Student: The target is a DUF2507 domain-containing protein from Bacillaceae.

Target sequence: MDKQRRMRLMPEKLNHQDETQPSQVPAFSYDLIRHELIPELLGEDEGRILYWAGKSLARKQMDLNKNINPYDFFTEAHWGSLQTVKESKSERIYELASSHQENKRPFTLEAGFLAQFVEIEKGVVSESSYAIKRNKPLTITITVRWDKKDPANS

Starting binder: SELERIVDEILEAVDKIAELLPDKREELERKRKPYADGLYDLARYPSAKGFLQAVLVIVEPRLKQLQAEAAAAGGGASQ

Computed backbone of the complex, before any changes:
């Protein structure tokens, strides 16, 4: 009985491919959790909690692999296509071409991840914010800022 | 597996959150099976580990926030 139930938990389409590529996640299940469950649980606190969670996720990912490539991570996690468009002495500007065209949800998970990634990379306290650059295609600017006088503790 | 244990922890936290959100409880209970199925589907993929860890890090402070609010509303008469 348990064997039959476990087999039914796998979507048939994924079973037919039988190739669980390490860099992919099932899009339907990801979207259900990220865009339906999480907003329902968090309500008005979604943006703030997601920012903190993004920082924590980056710490965990970089503990596992300190040479993590954030551009590949964004693609694999279905966050979208990430690029760096500018860096100066006290800020870095990323652009995110979102995998989703809905702009009503906060992008603070992605912003928090990049803030923590930069903080670990540069060894200085870093914070970020985002703005919608364009809606079609949905493109987000994520700006990470730091002050070289604020070293991060290890 | 490790990822299934993370999903178990996520679902335990979600259930506790739903009990503390009366205006969301019915919808969360109605959709519990689809959400659990989605989480366990993700747990089949090693590349989903980072996302599942993020979900756990999302729901834990939310649960703590709601528990603290419930305790404050109770006036602290109980120990």
């Amino acid at each position: 009985m348990d064997k039959q139930r476990r087999m039914r938990l796998m979507p048939e389409k994924l079973n037919h491919q039988d190739e669980t590529q390490p860099s992919q996640v099932p899009a339907f299940s990801y979207d259900l959790i990220r865009h339906e469950l999480i907003p329902e649980l968090l309500g008005e606190d979604e943006g703030r909690i997601l920012y903190w969670a993004g920082k924590s996720l980056a710490r965990k990912q970089m503990d596992l692999n300190k040479n993590i490539n954030p551009y590949d991570f964004f693609t694999e996690a279905h966050w979208g296509s990430l690029q760096t468009v500018k860096e100066s002495k006290s800020e870095r500007i990323y652009e995110l071409a979102s995998s989703h065209q809905e702009n009503k949800r906060p992008f603070t998970l992605e912003a928090g991840f990049l803030a923590q990634f930069v903080e670990i990379e540069k060894g200085v306290v870093s914070e970020s914010s985002y703005a919608i650059k364009r809606n079609k295609p949905l493109t987000i600017t994520i700006t990470v800022r730091w002050d070289k006088k604020d070293p991060a503790n290890s | 597996s490790e990822l299934e244990r993370i999903v178990d922890e996520i679902l335990e936290a979600v259930d506790k959150i739903a009990e503390l959100l009366p205006d969301k409880r019915e919808e969360l209970e109605r959709k519990r099976k689809p959400y659990a199925d989605g989480l366990y589907d993700l747990a089949r993929y090693p590349s989903a580990k980072g996302f599942l860890q993020a979900v756990l890090v999302i729901v834990e402070p939310r649960l703590k926030q709601l528990q603290a609010e419930a305790a404050a509303a109770g006036g602290g008469a109980s120990q």

Tutor: All the structures and binding changes here come from a computational model's predictions, not from measurement.

Student: The first mutant puts alanine in place of the binder's Gly50, which has no steady contact, and isoleucine in place of Val57, which lies against the target's Ala53 and Ser56. What happens?

Tutor: Predicted binding is stronger, so this becomes the parent sequence. Ile57 keeps the same partners, while Ala50 reaches the target's Phe73. Alanine adds nonpolar surface and suits a helix better than glycine, which may help, though the edits' effects can't be separated.

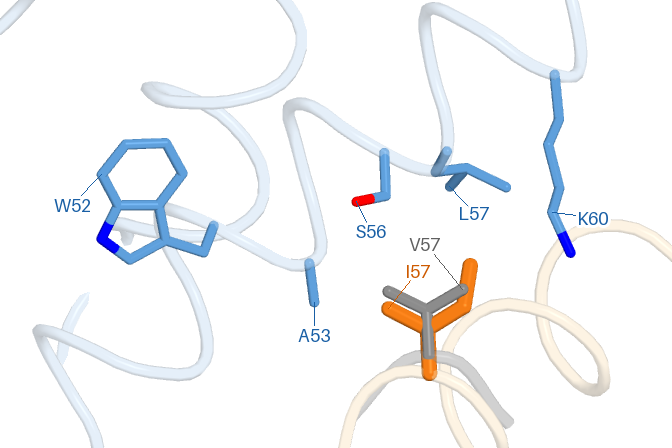
Isoleucine in place of Val57 near target Ala53, Ser56 and Leu57, with old side chain gray, new orange and target residues blue. The close-ups each come from a single predicted structure, whose polar contacts are dashed; the text follows the consensus of the predictions, so the two can differ.

Student: What about tyrosine in place of Lys24 and glutamate in place of Arg62? Lys24 touches target Glu40. Arg62 forms a salt bridge with target Asp45, hydrogen-bonds to the backbone of Leu41 and Leu42, and rests against Leu42 and Ile49.

Tutor: That mutant is far less likely to bind, by the model, which cannot place it reliably. Both edits remove a positive charge beside an acidic residue, and glutamate cannot donate arginine's hydrogen bonds. Either edit could be responsible.

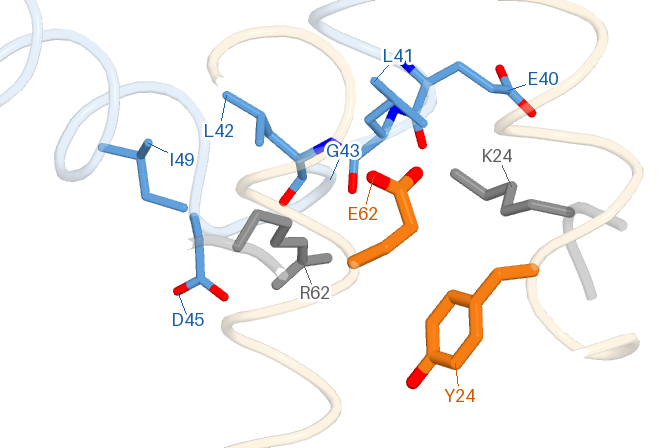
Glutamate in place of Arg62 and tyrosine in place of Lys24, with target Glu40, Leu41, Leu42 and Asp45.

Student: And alanine in place of Ser47, which touches target Ser23 and hydrogen-bonds to the backbone of Gln24?

Tutor: It ranks about level, so the parent sequence stays. Ala47 still touches Ser23, and the lost hydrogen bond seems to be worth little.

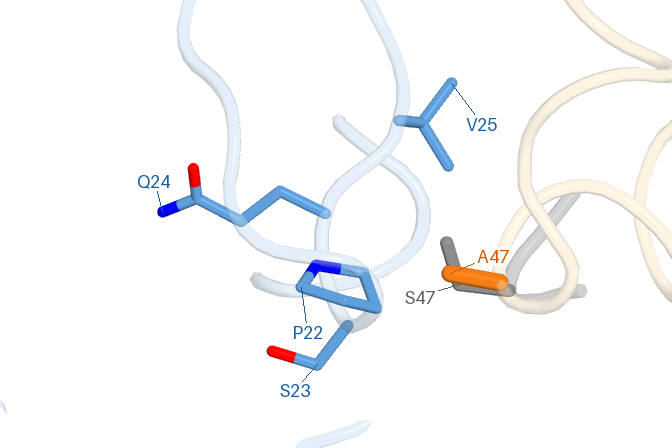
Alanine in place of Ser47, beside target Ser23 and Gln24.

Student: The binder's Pro34 only grazes target Leu32. How does lysine do in its place?

Tutor: The predicted effect is neutral, and the edit is dropped. Lys34 meets Leu32 and pairs with target Glu36, but the binder's Lys31 loses its own salt bridge to Glu36. One bridge may simply replace another.

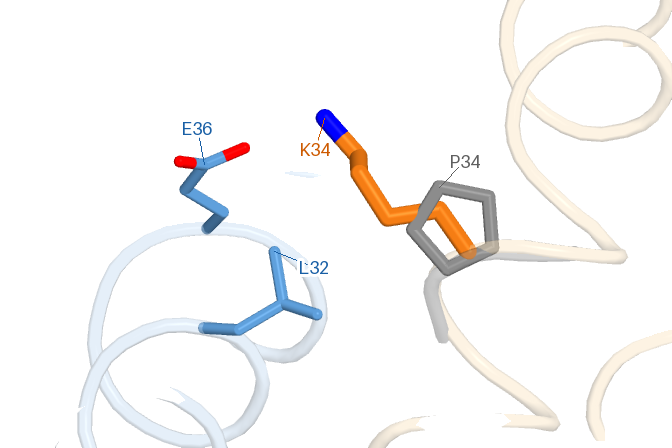
Lysine in place of Pro34, with target Leu32 and Glu36.

Student: Suppose we take phenylalanine in place of Leu39, which contacts target Ile33, and methionine in place of Ile58, which sits against target Ile38, Leu42 and Leu50?

Tutor: Predicted binding hardly changes, so neither is kept. Phe39 adds target Leu37, and Met58 trades Leu42 for Leu109, while the binder's Val14, Lys31 and Tyr35 lose contacts. This greasy surface appears to accept other hydrophobic shapes.

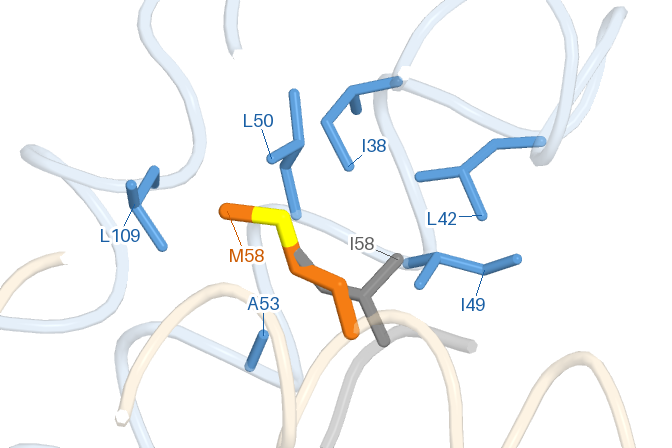
Methionine in place of Ile58, among target Ile38, Leu42, Leu50 and Leu109.

Student: How about isoleucine in place of Val14, which nestles against target Leu37 and Leu41, with glutamate in place of Arg44, which has no lasting contact?

Tutor: The mutant ranks far lower and is discarded. The binder shifts, Ile14 only brushes those leucines, and the binder's Tyr35, Ser47 and Arg62 lose contacts. Glu44 has no steady partner either. Extra bulk at 14 or reversed charge at 44 could be the cause.

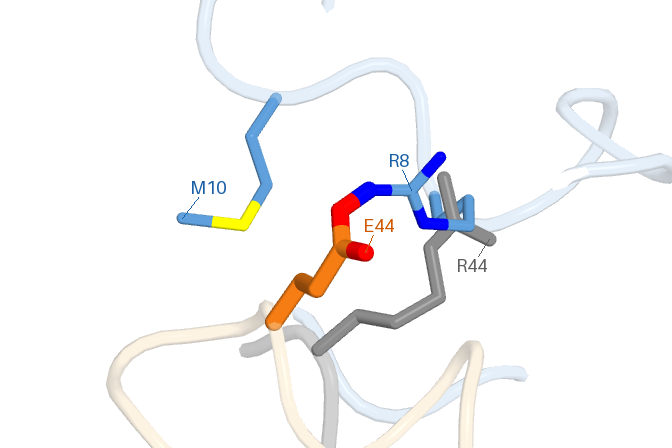
Glutamate in place of Arg44, with target Arg8 and Met10.

Student: What does tyrosine in place of Glu27 do? That glutamate scarcely reaches target Glu40.

Tutor: Predicted binding is much weaker, so Glu27 stays. Tyr27 hydrogen-bonds to target Glu36 and leans on Glu40, but the binder moves, separating its Leu28 from Glu40 and its Ser47 from target Ser23 and Gln24. The large ring may fit only at the expense of the wider interface.

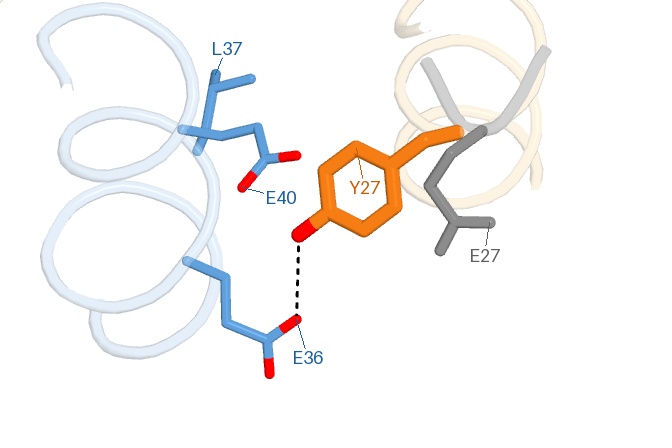
Tyrosine in place of Glu27, near target Glu36, Leu37 and Glu40.

Student: And phenylalanine in place of Leu28, which lies against target Glu40 and Leu41?

Tutor: It is predicted to be harmless, but no better, and isn't adopted. Phe28 has the same partners, and the binder's Glu27 comes close to the like-charged Glu40. Leucine probably covers this patch well enough.

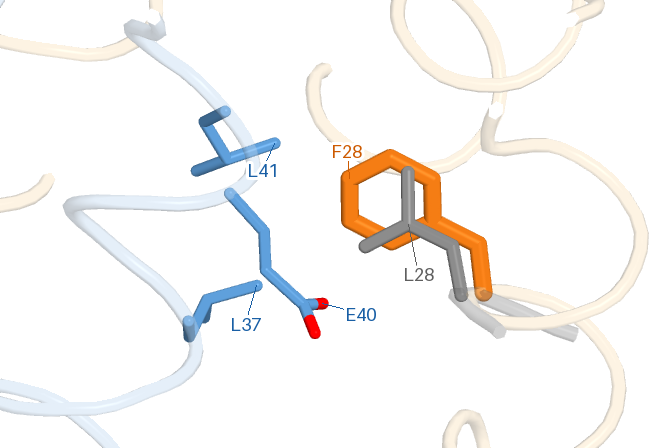
Phenylalanine in place of Leu28, beside target Glu40 and Leu41.

Student: What of lysine in place of Arg44, which lacks a steady partner, and glutamate in place of Gln65, which hydrogen-bonds to target Asp45?

Tutor: The ranking is much the same, and the parent sequence stands. Lys44 finds no partner, and the binder's Asp41 loses touch with target Pro26. Glu65 forms a salt bridge with target Arg48 but sits near Asp45, so attraction and repulsion may cancel.

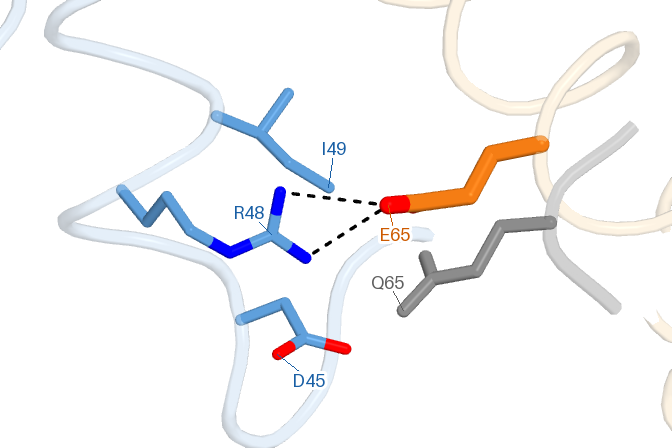
Glutamate in place of Gln65, with target Asp45 and Arg48.

Student: And glutamine alone in place of that unpartnered Arg44?

Tutor: Predicted binding is essentially unchanged, so arginine remains. Gln44 makes no steady contact either. A positive charge seems unnecessary here, though that doesn't tell us whether a negative one is tolerated.

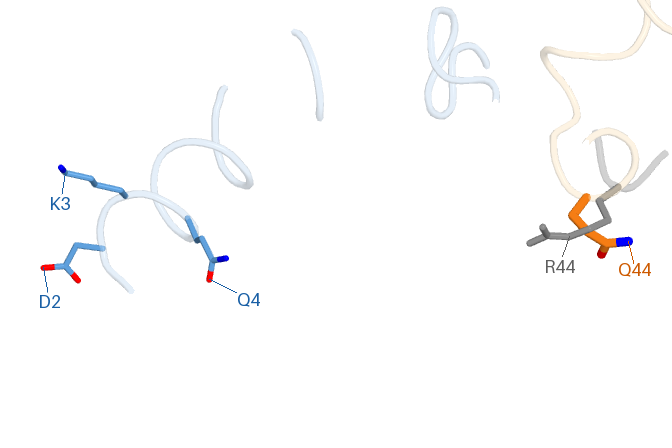
Glutamine in place of Arg44, with target Asp2, Lys3 and Gln4.

Student: The binder's Asp41 touches target Pro26 and Ser29, hydrogen-bonding to the serine. What if glutamate takes its place?

Tutor: The predicted effect is negligible, and the edit isn't kept. Glu41 retains the Pro26 contact and the hydrogen bond, so either length of acid seems to serve.

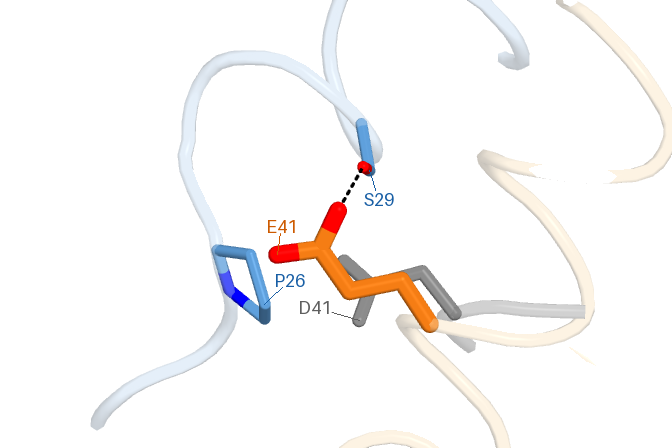
Glutamate in place of Asp41, beside target Pro26 and Ser29.

Student: How about isoleucine in place of Pro61, which has no steady contact, and leucine in place of Gln65, with its hydrogen bond to target Asp45?

Tutor: This mutant is more likely to bind, by the model, and becomes the parent sequence. Both new side chains settle against target Ile49 and Trp52, and Ile61 also reaches Ala53. Covering that hydrophobic patch plausibly outweighs the lost hydrogen bond, and removing proline may steady the helix. Neither edit can take sole credit.

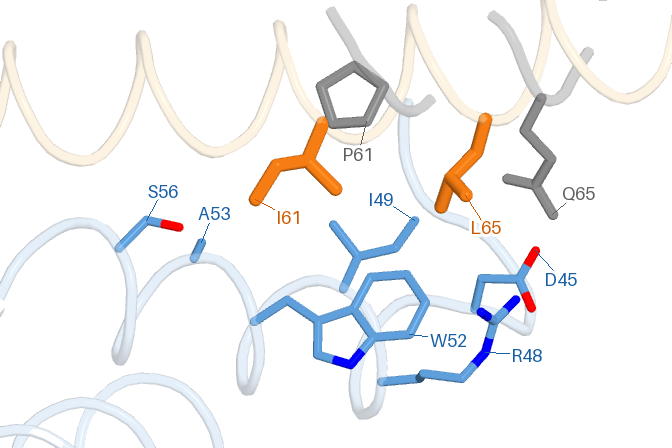
Isoleucine in place of Pro61 and leucine in place of Gln65, with target Ile49, Trp52 and Ala53.

Student: On this background, what about alanine in place of Ser47, which still touches target Ser23 and bonds to the Gln24 backbone?

Tutor: Again it ranks about the same, and serine stays. Ala47 keeps Ser23, and its backbone hydrogen-bonds to target His78. The hydroxyl looks dispensable on both backgrounds.

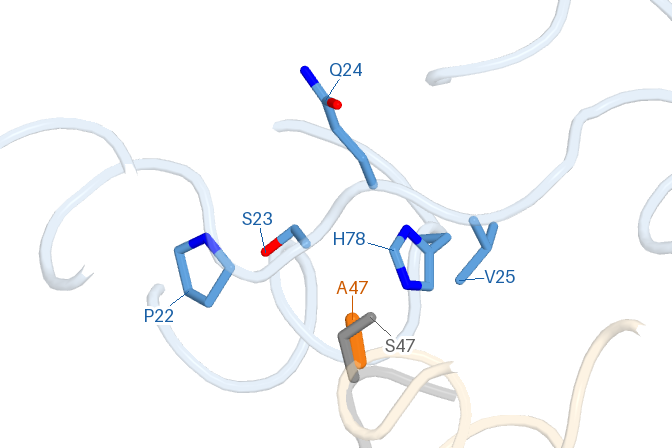
Alanine in place of Ser47, near target Ser23, Gln24 and His78.

Student: And arginine in place of Lys31, which now only skims target Glu36 and Glu40?

Tutor: Predicted binding holds steady, so the edit is left out. Arg31 makes a salt bridge with Glu36, but such pairs often gain little because water competes for both charges.

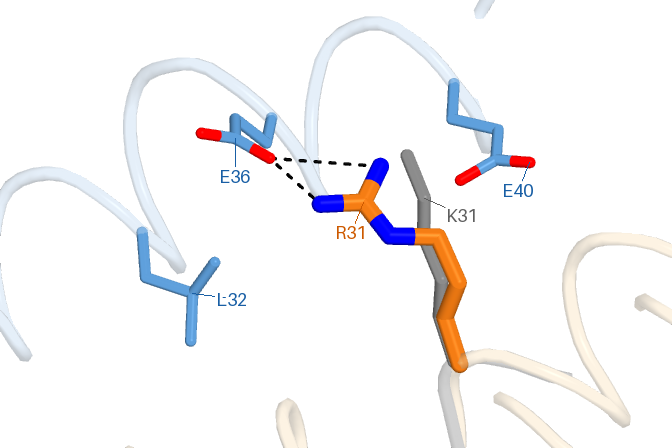
Arginine in place of Lys31, with target Glu36 and Glu40.

Student: What happens with threonine in place of Ile57, which rests on target Ala53, Ser56 and Leu57?

Tutor: It is predicted to be helpful, giving a new parent sequence. Thr57 keeps all those partners. The binder's Ala50 gains target Glu76, and its Glu60 pairs with target Lys60, although other contacts go, including Arg62's salt bridge to target Asp45. A smaller, more polar residue may let the helix seat better, but the contacts don't settle it.

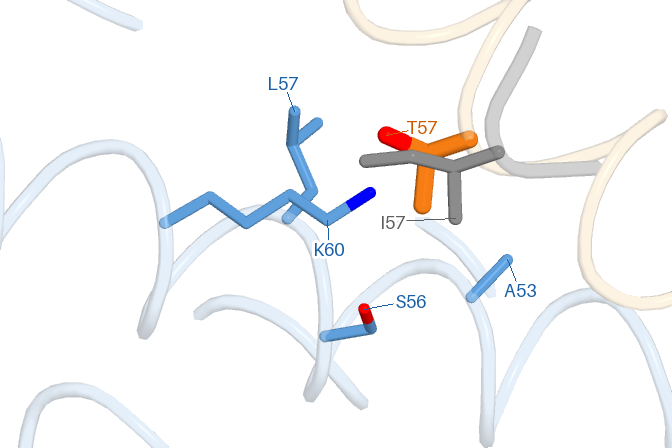
Threonine in place of Ile57, against target Ala53, Ser56 and Leu57.

Student: And histidine in place of Glu27, which sits near the like-charged target Glu40, with phenylalanine in place of Leu28, which touches target Glu40 and Leu41?

Tutor: The predicted effect is neutral, so neither is carried forward. His27 hydrogen-bonds to Glu40, and Phe28 keeps leucine's partners. Removing the repulsion seems to buy little, though this smaller ring is tolerated where tyrosine was not.

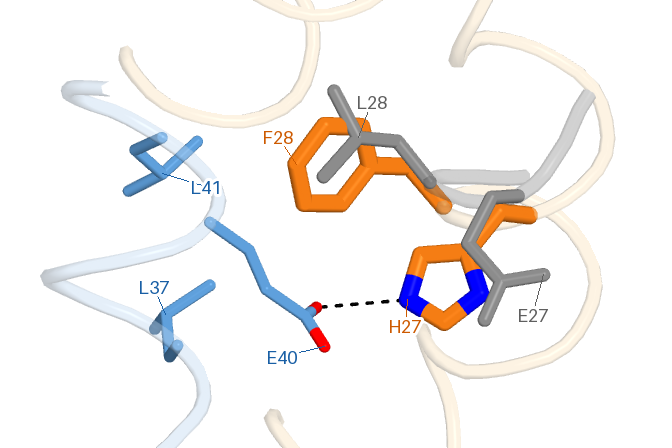
Histidine in place of Glu27 and phenylalanine in place of Leu28, with target Glu40 and Leu41.

Student: Which design is best overall?

Tutor: The one carrying Ala50, Thr57, Ile61 and Leu65, all in the binder's third helix. It ranks far higher than the start, with a confidently predicted interface.

Its sequence is: SELERIVDEILEAVDKIAELLPDKREELERKRKPYADGLYDLARYPSAKAFLQAVLTIVEIRLKLLQAEAAAAGGGASQ

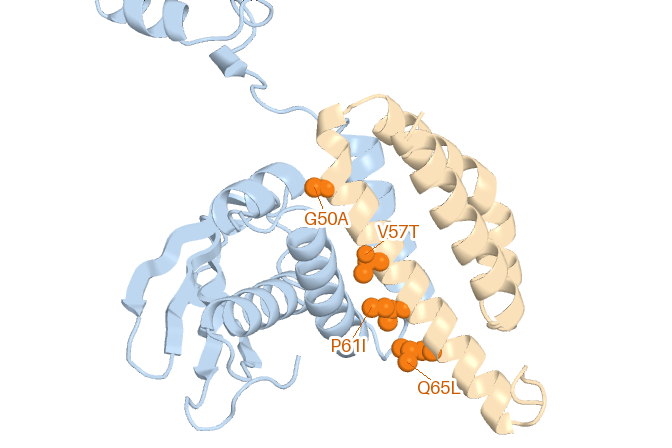
The final complex, with target pale blue, binder pale orange and side chains that differ from the start as orange spheres.

Student: So what does this target want from a binder?

Tutor: The predictions favor hydrophobic coverage of its helices. The binder's Val14, Ile17 and Leu28 cover target Leu41. Tyr35 lies on target Leu32 and Leu37; Leu39, Phe51 and Val55 meet target Ile33; and the binder's Leu42 reaches target Pro26 and Tyr30. Ile58 sits among target Ile38, Leu42 and Leu50.

Building on that core, they favor alanine at binder position 50 by target Phe73, threonine over isoleucine at 57, and aliphatic side chains at 61 and 65 along target Ile49, Trp52 and Ala53. Arg62 looks worth keeping for its packing and its hydrogen bond to the target backbone.

New salt bridges from 31 or 34 and larger side chains at 28 or 39 bring no predicted gain. The model disfavors tyrosine at 27, tyrosine at 24 combined with glutamate at 62, and isoleucine at 14 combined with glutamate at 44.